A tyrosine on one strand of the target, a (2Fe-2S) ferredoxin domain-containing protein from Oscillochloridaceae, offers both an aromatic ring and a hydroxyl group to the nanobody bound beside it. Every structure and outcome described here comes from a computer prediction, and none from an experiment.

Target sequence: MGKRDRERGPSIEQVARNGQPCIAVCGGKHCLRAGGGMIQQAAEAAVQEAGLTQAVTVVQTRCQDFCDDGPVLTLVPGMYPYLRLCPVSTRQIVLEHVRDGRPVLEKLHRRMRKRLARKLDLD

Starting nanobody: QLQLVESGGGLVQPGGSLRLSCEASGFLLDLSVMGWYRQAPGKQRELVAYITIAGSTNYADSVKGRFTISRDNAKNTVYLQMNSLRPEDTAIYYCAKPRGANMPDSELYWGKGTPVTVSS

Co-folded model of the target and the binder:
């Protein structure tokens, strides 16, 4: 009898390779303890609010390797890691970045934030 | 501030090719639906092609098989490769972004346009 994998759900790399637009909520143990389930619910609600249910899915992934920065989600495509989330900031990310294309810089991983600032003329 | 800037238009003979570019600023393309419209003299703007968030492409019947929409997310740029051009393709071509995820949409952001003339 086969056993399930050590981890459930896809890795962030598998999600990226799939190519379908999604909001990838980290399902690693550390992120779940930090509130990842509430983040997934907030993302799903915001996708409905924005009218995006046919364009973007919310998926739970394995650990995304942002150990002490949970809860985390990553937007795919583009691979935008958002850190230290709460339901309010999750809704903001869906409405501003996913719907409108404007990153929420204060929650975005530092490396990605610097890369994007000049490109978007954000202040 | 959201801006769309088209380039690559010009004068070309029938049967020729052009590649139009649309560089976006103020927003990121990789989570956006993007499209191309055109407006011929004396006519209304018409949808030519669009690319969805998932990367699926759609074309007006008049351009299927001749035009290809694509995007380069690293350059924040959308392209329209136009092959086998005909005089009826003469128009000003506009890059467009809907606010939502659908095309056509009631709220569209437009570029300035780039003129294309196909004549012998």
């Amino acid at each position: 009898m086969g056993k399930r994998d050590r981890e459930r759900g896809p890795s962030i790399e598998q999600v990226a390779r799939n190519g379908q637009p999604c909001i990838a909520v980290c399902g690693g143990k550390h992120c779940l303890r930090a509130g990842g389930g509430m983040i997934q619910q907030a993302a799903e609600a915001a996708v409905q609010e924005a009218g995006l249910t046919q364009a973007v899915t919310v998926v739970q992934t394995r650990c995304q390797d942002f150990c002490d920065d949970g809860p985390v989600l990553t937007l795919v495509p583009g691979m935008y890691p958002y850190l230290r989330l709460c339901p309010v900031s999750t809704r903001q990310i869906v409405l501003e970045h996913v719907r409108d294309g404007r990153p929420v810089l204060e929650k975005l991983h530092r490396r990605m934030r610097k890369r994007l600032a000049r490109k978007l003329d954000l202040d | 501030q959201l801006q769309l800037v088209e380039s690559g238009g010009g004068l070309v003979q029938p049967g020729g090719s052009l590649r139009l570019s649309c560089e976006a600023s103020g927003f990121l393309l990789d989570l956006s639906v993007m499209g191309w419209y055109r407006q011929a003299p004396g006519k209304q703007r018409e949808l030519v092609a669009y690319i969805t968030i998932a990367g699926s492409t759609n074309y007006a019947d008049s351009v299927k098989g001749r035009f290809t929409i694509s995007r380069d997310n690293a350059k924040n740029t959308v392209y329209l490769q136009m092959n086998s051009l005909r005089p009826e393709d003469t128009a000003i071509y506009y890059c467009a972004k809907p606010r939502g995820a659908n095309m056509p949409d009631s709220e569209l952001y437009w570029g300035k346009g780039t003129p294309v003339t196909v004549s012998s």

Each round mutates the template, meaning the best nanobody so far, and ranks the variant against it.

Round 1 brings L28V, D30M, I53Y and R99D. The nanobody's Leu28 and Asp30 in CDR1 meet target Tyr80, Ile53 in CDR2 rests on target Pro21, and Arg99 in CDR3 forms a salt bridge with target Asp100. The set hurts predicted binding. No reliable complex emerges, so the blame cannot be divided.

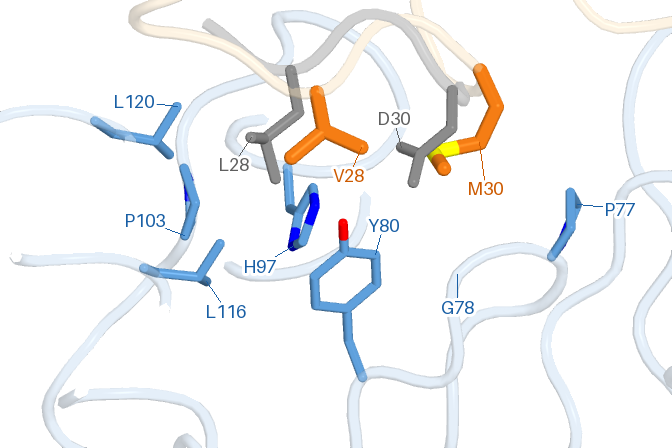
L28V and D30M near target Tyr80, Pro103 and Leu120, with old side chains gray, new ones orange and target residues blue. The close-ups each come from a single predicted structure, whose polar contacts are dashed; a bond that most other predictions lack is treated as absent in the text.

Consider round 2, D30M and R99I. Binder Asp30 hydrogen-bonds to target Tyr80, while binder Arg99 pairs with target Asp100. Relative to the template, computed affinity is lowered. The placement is uncertain, perhaps because hydrophobic side chains cannot replace those polar links.

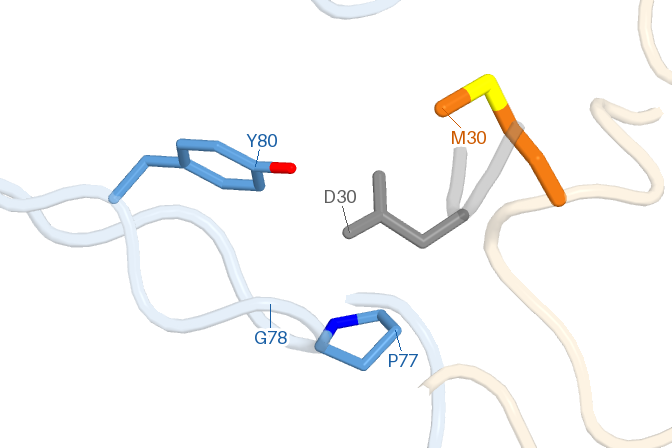
D30M beside target Pro77, Gly78 and Tyr80.

Round 3 is P98A, at a CDR3 proline with no lasting target contact. With this mutation, the nanobody is expected to bind more strongly, and it becomes the template. Ala98 has no lasting contact either, but framework Leu2 now reaches target Arg102. Removing the rigid proline may let the loop settle differently.

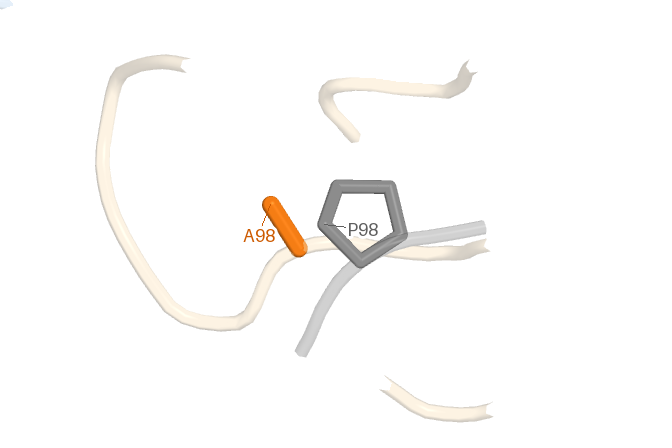
P98A, with no target residue near enough to draw.

Let's talk about round 4, A98E and R99E. Binder Ala98 has no regular partner; binder Arg99 lies against the target's own Arg99 and bridges to its Asp100. The pair badly hurts predicted binding. No dependable pose results, plausibly because the acidic side chains repel that aspartate.

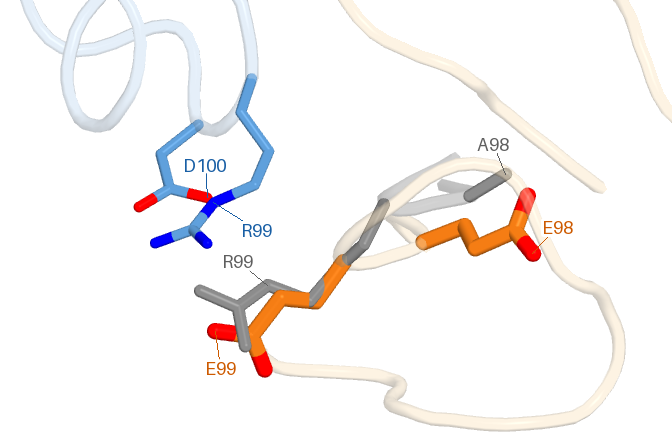
R99E and A98E near target Arg99 and Asp100.

Consider L28I, L31Y, K97P and R99L in round 5. The two binder leucines cover hydrophobic surface including target Leu75, Pro77 and Pro103. Binder Lys97 hydrogen-bonds to the backbone of target Arg99, and binder Arg99 supplies the salt bridge. Modelled affinity is sharply lowered. The new contacts are unresolved, though packing and polar links may fail together.

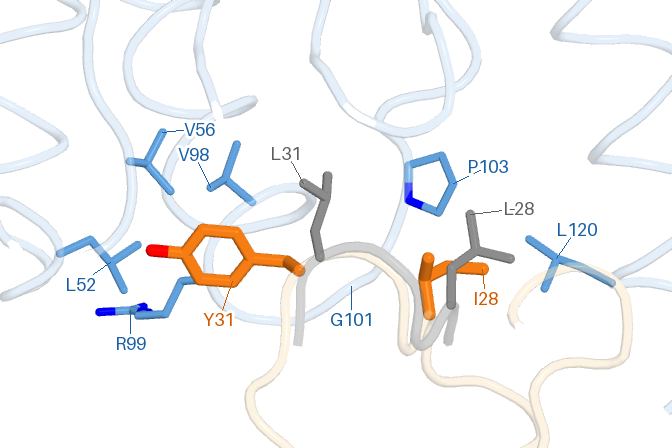
L31Y and L28I laid onto the earlier pose, near target Leu52, Val98 and Pro103.

Round 6 combines F27M, A54S, K97Y and R99N. Binder Phe27 leans on target Gly101, binder Ala54 on target Pro21, and both basic residues on target Asp100. So mutated, the nanobody is predicted to bind far less strongly. It finds no settled position; losing two positive charges beside the aspartate is one possible cause.

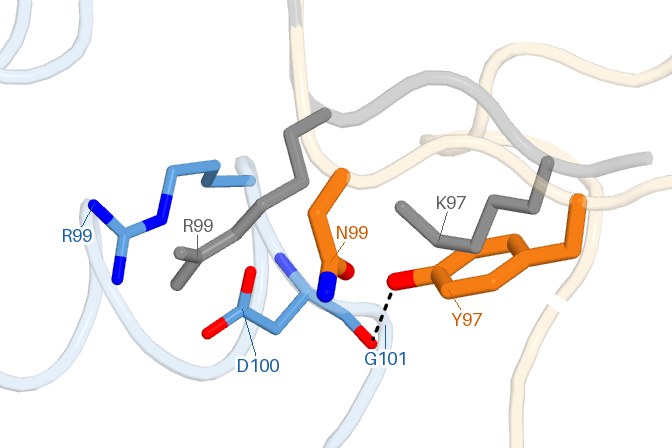
K97Y and R99N beside target Arg99, Asp100 and Gly101.

Let's talk about round 7: L31I, I53A, A54G and A101S. Binder Leu31 touches target Leu75 and Pro77, both CDR2 residues touch target Pro21, and Ala101 in CDR3 touches target Ala55. The set helps predicted binding, and all four mutations enter the template. Ile31 meets target Pro77 and Val98, Ala53 keeps target Pro21, and Gly54 only grazes it. Ser101 hydrogen-bonds to the backbone of target Gly51, Thr53, Gln54 and Ala55. Its hydroxyl is a plausible source of the gain, but it is not tested alone.

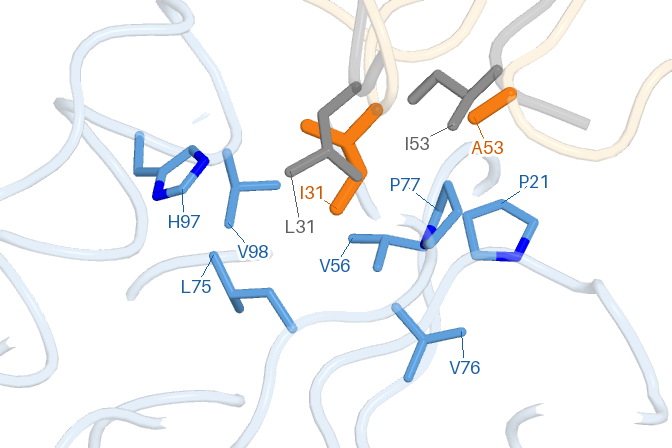
L31I and I53A among target Pro21, Leu75, Pro77 and Val98.

Consider F27R and G100S in round 8. Binder Phe27 covers target Gly101, and binder Gly100 skims the target around Gly51. Computed affinity is greatly lowered. With no trustworthy pose, lost aromatic packing and lost glycine flexibility both remain possible explanations.

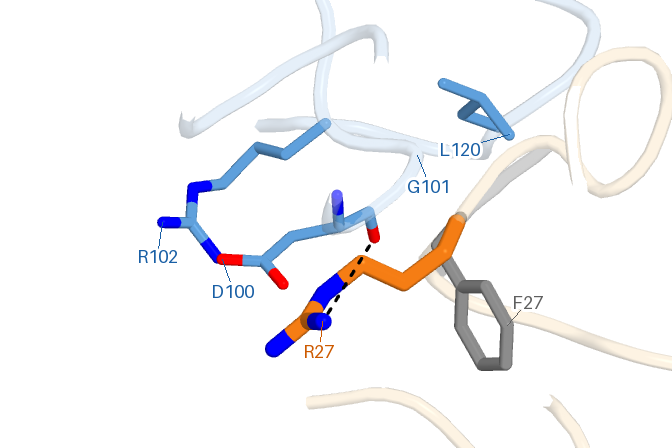
F27R near target Asp100, Gly101, Arg102 and Leu120.

Round 9 applies R99E alone to the binder arginine paired with target Asp100. If this charge is reversed, the nanobody is expected to bind much less strongly. No convincing complex forms. The salt bridge apparently matters more than any relief from repulsion by target Arg99.

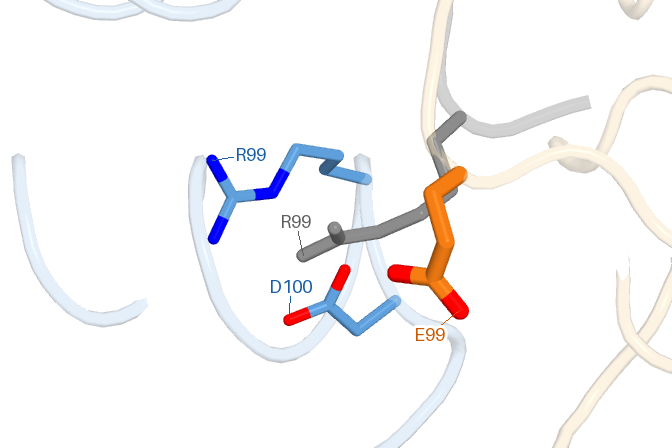
R99E opposite target Arg99 and Asp100.

Let's talk about round 10, where S101F replaces the serine bonded to the target loop around Thr53. It severely hurts modelled binding. The pose is unresolved; a phenyl ring cannot make the hydroxyl's hydrogen bonds and is probably too large for the loop.

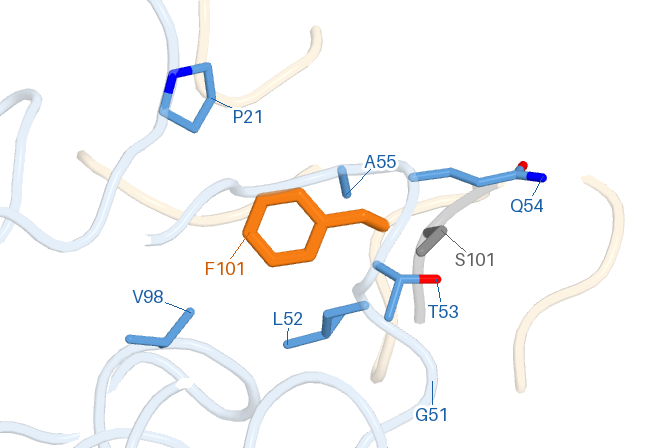
S101F beside the target loop from Gly51 to Ala55.

Consider L28E in round 11. Binder Leu28 nestles among target Tyr80, Pro103, Leu116, Lys119 and Leu120, and shares a backbone hydrogen bond with target Gly101. Predicted affinity falls steeply. No reliable placement remains, probably because burying a carboxylate in this largely hydrophobic pocket is costly.

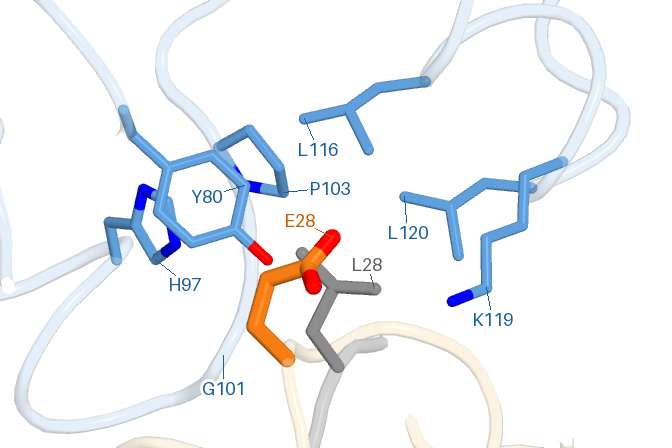
L28E laid onto the earlier pose, among target Tyr80, Pro103, Leu116 and Lys119.

Round 12 pairs G26E with L28K. Binder Gly26 brushes target Arg102 and Leu120, while binder Leu28 fills the pocket. With both replaced, the nanobody is predicted to bind far more weakly. Its contacts are uncertain, but the result fits a pocket that dislikes either charge, although G26E may contribute.

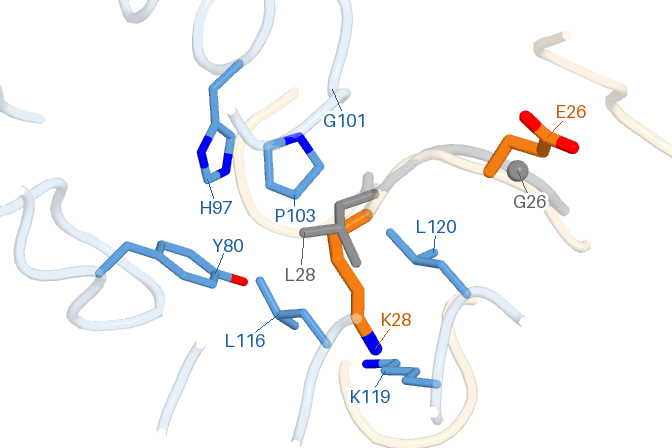
L28K and G26E laid onto the earlier pose, near target Tyr80, Lys119 and Leu120.

Let's talk about I31L and G54A, which restore two starting residues in round 13. Binder Ile31 touches target Pro77 and Val98, and binder Gly54 just reaches target Gly19 to Pro21. The pair helps predicted binding and joins the template. Leu31 regains target Leu75, Ala54 rests on target Pro21, and binder Leu28 adds packing against target Gly101. A snugger fit seems likely, though neither mutation can be credited separately.

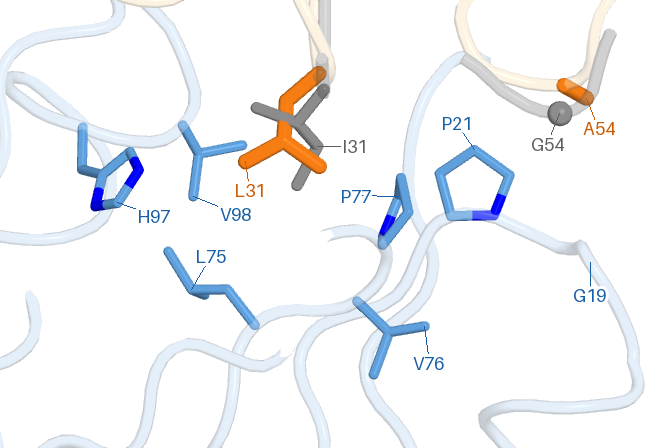
I31L and G54A near target Pro21, Leu75, Pro77 and Val98.

Consider round 14, L28I and S101G, which alter the pocket leucine and the loop-binding serine. Relative to the template, computed affinity is lowered. Ile28 keeps its backbone bond but packs only against target Pro103 and Leu120. The new glycine retains just the backbone bond to target Gly51. Both losses probably count.

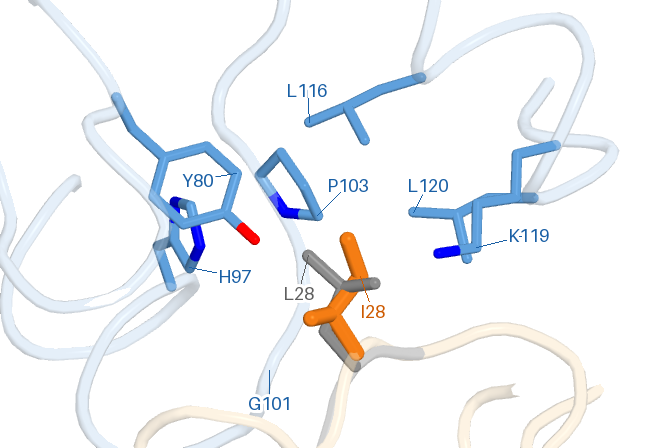
L28I among target Tyr80, Pro103, Leu116 and Leu120.

Round 15 is L28W, at the binder leucine enclosed by target Tyr80, Pro103 and their neighbours. Given this mutation, the nanobody is expected to bind much less strongly. No credible pose is found. Tryptophan is hydrophobic too, so its bulk is the likely problem.

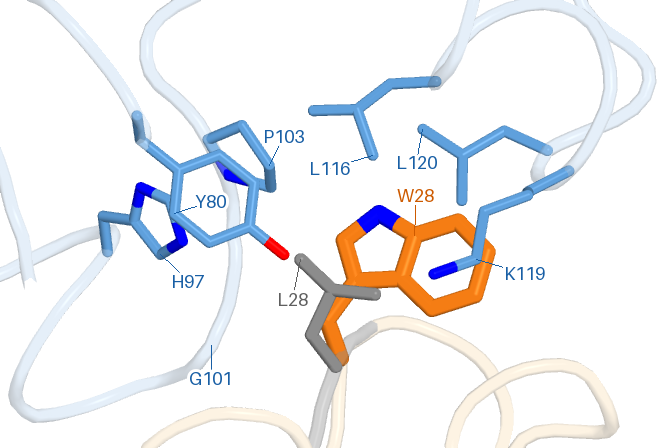
L28W among target Tyr80, Pro103, Lys119 and Leu120.

Let's talk about A54V in round 16, at the CDR2 alanine resting on target Pro21. It hurts predicted binding. Val54 additionally touches target Gly19 and Gln20, but binder Ser101 loses its hydrogen bond and packing with target Leu52. The larger side chain may nudge the nanobody out of its best alignment.

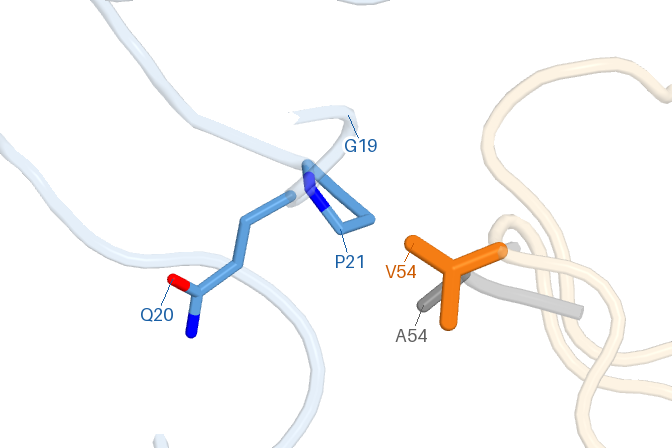
A54V beside target Gly19, Gln20 and Pro21.

Consider R99P and G100F in round 17. Binder Arg99 holds the salt bridge, and binder Gly100 lightly touches target Ala50 to Leu52. Modelled affinity is markedly lowered. Pro99 has no persistent contact, and Phe100 only grazes target Gly51 and Ala55. Binder Met103 reaches target Arg99, but the nanobody loses Leu28's packing on target Gly101, Ala54's on target Pro21, and Ser101's backbone-to-backbone bond with target Gly51. A reshaped CDR3 may compound the missing salt bridge.

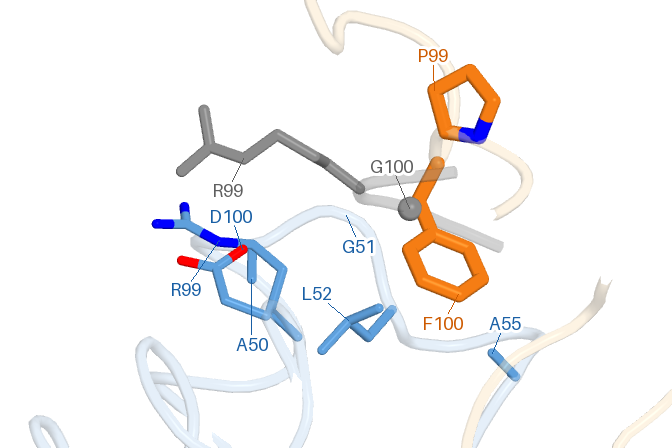
R99P and G100F near target Gly51, Ala55, Arg99 and Asp100.

The best design overall is the round 13 template, which differs from the start by I53A, P98A and A101S. It ranks far above the start in predicted binding, and its interface is modelled with confidence.

Final nanobody: QLQLVESGGGLVQPGGSLRLSCEASGFLLDLSVMGWYRQAPGKQRELVAYITAAGSTNYADSVKGRFTISRDNAKNTVYLQMNSLRPEDTAIYYCAKARGSNMPDSELYWGKGTPVTVSS

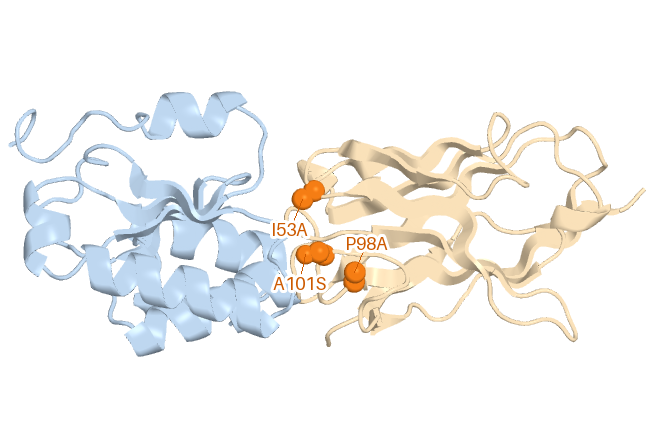
The whole final complex, with the target pale blue, the nanobody pale orange and side chains that differ from the start as orange spheres.

The predictions favor three anchors on the binder. Position 28 wants leucine in the hydrophobic pocket beside target Tyr80. Position 99 wants arginine facing target Asp100, with binder Lys97 alongside. Position 101 appears to want a small hydrogen-bonding side chain, serine, against the target backbone from Gly51 to Ala55.

Around these, the favored nanobody keeps Phe27, Asp30 and Leu31 in CDR1 and has alanine at position 53, though each is varied only in combination. Single mutations support alanine over valine at binder position 54, and over proline at 98. The predictions argue against charge or excess bulk at 28, an acid at 99, and a large aromatic ring at 101.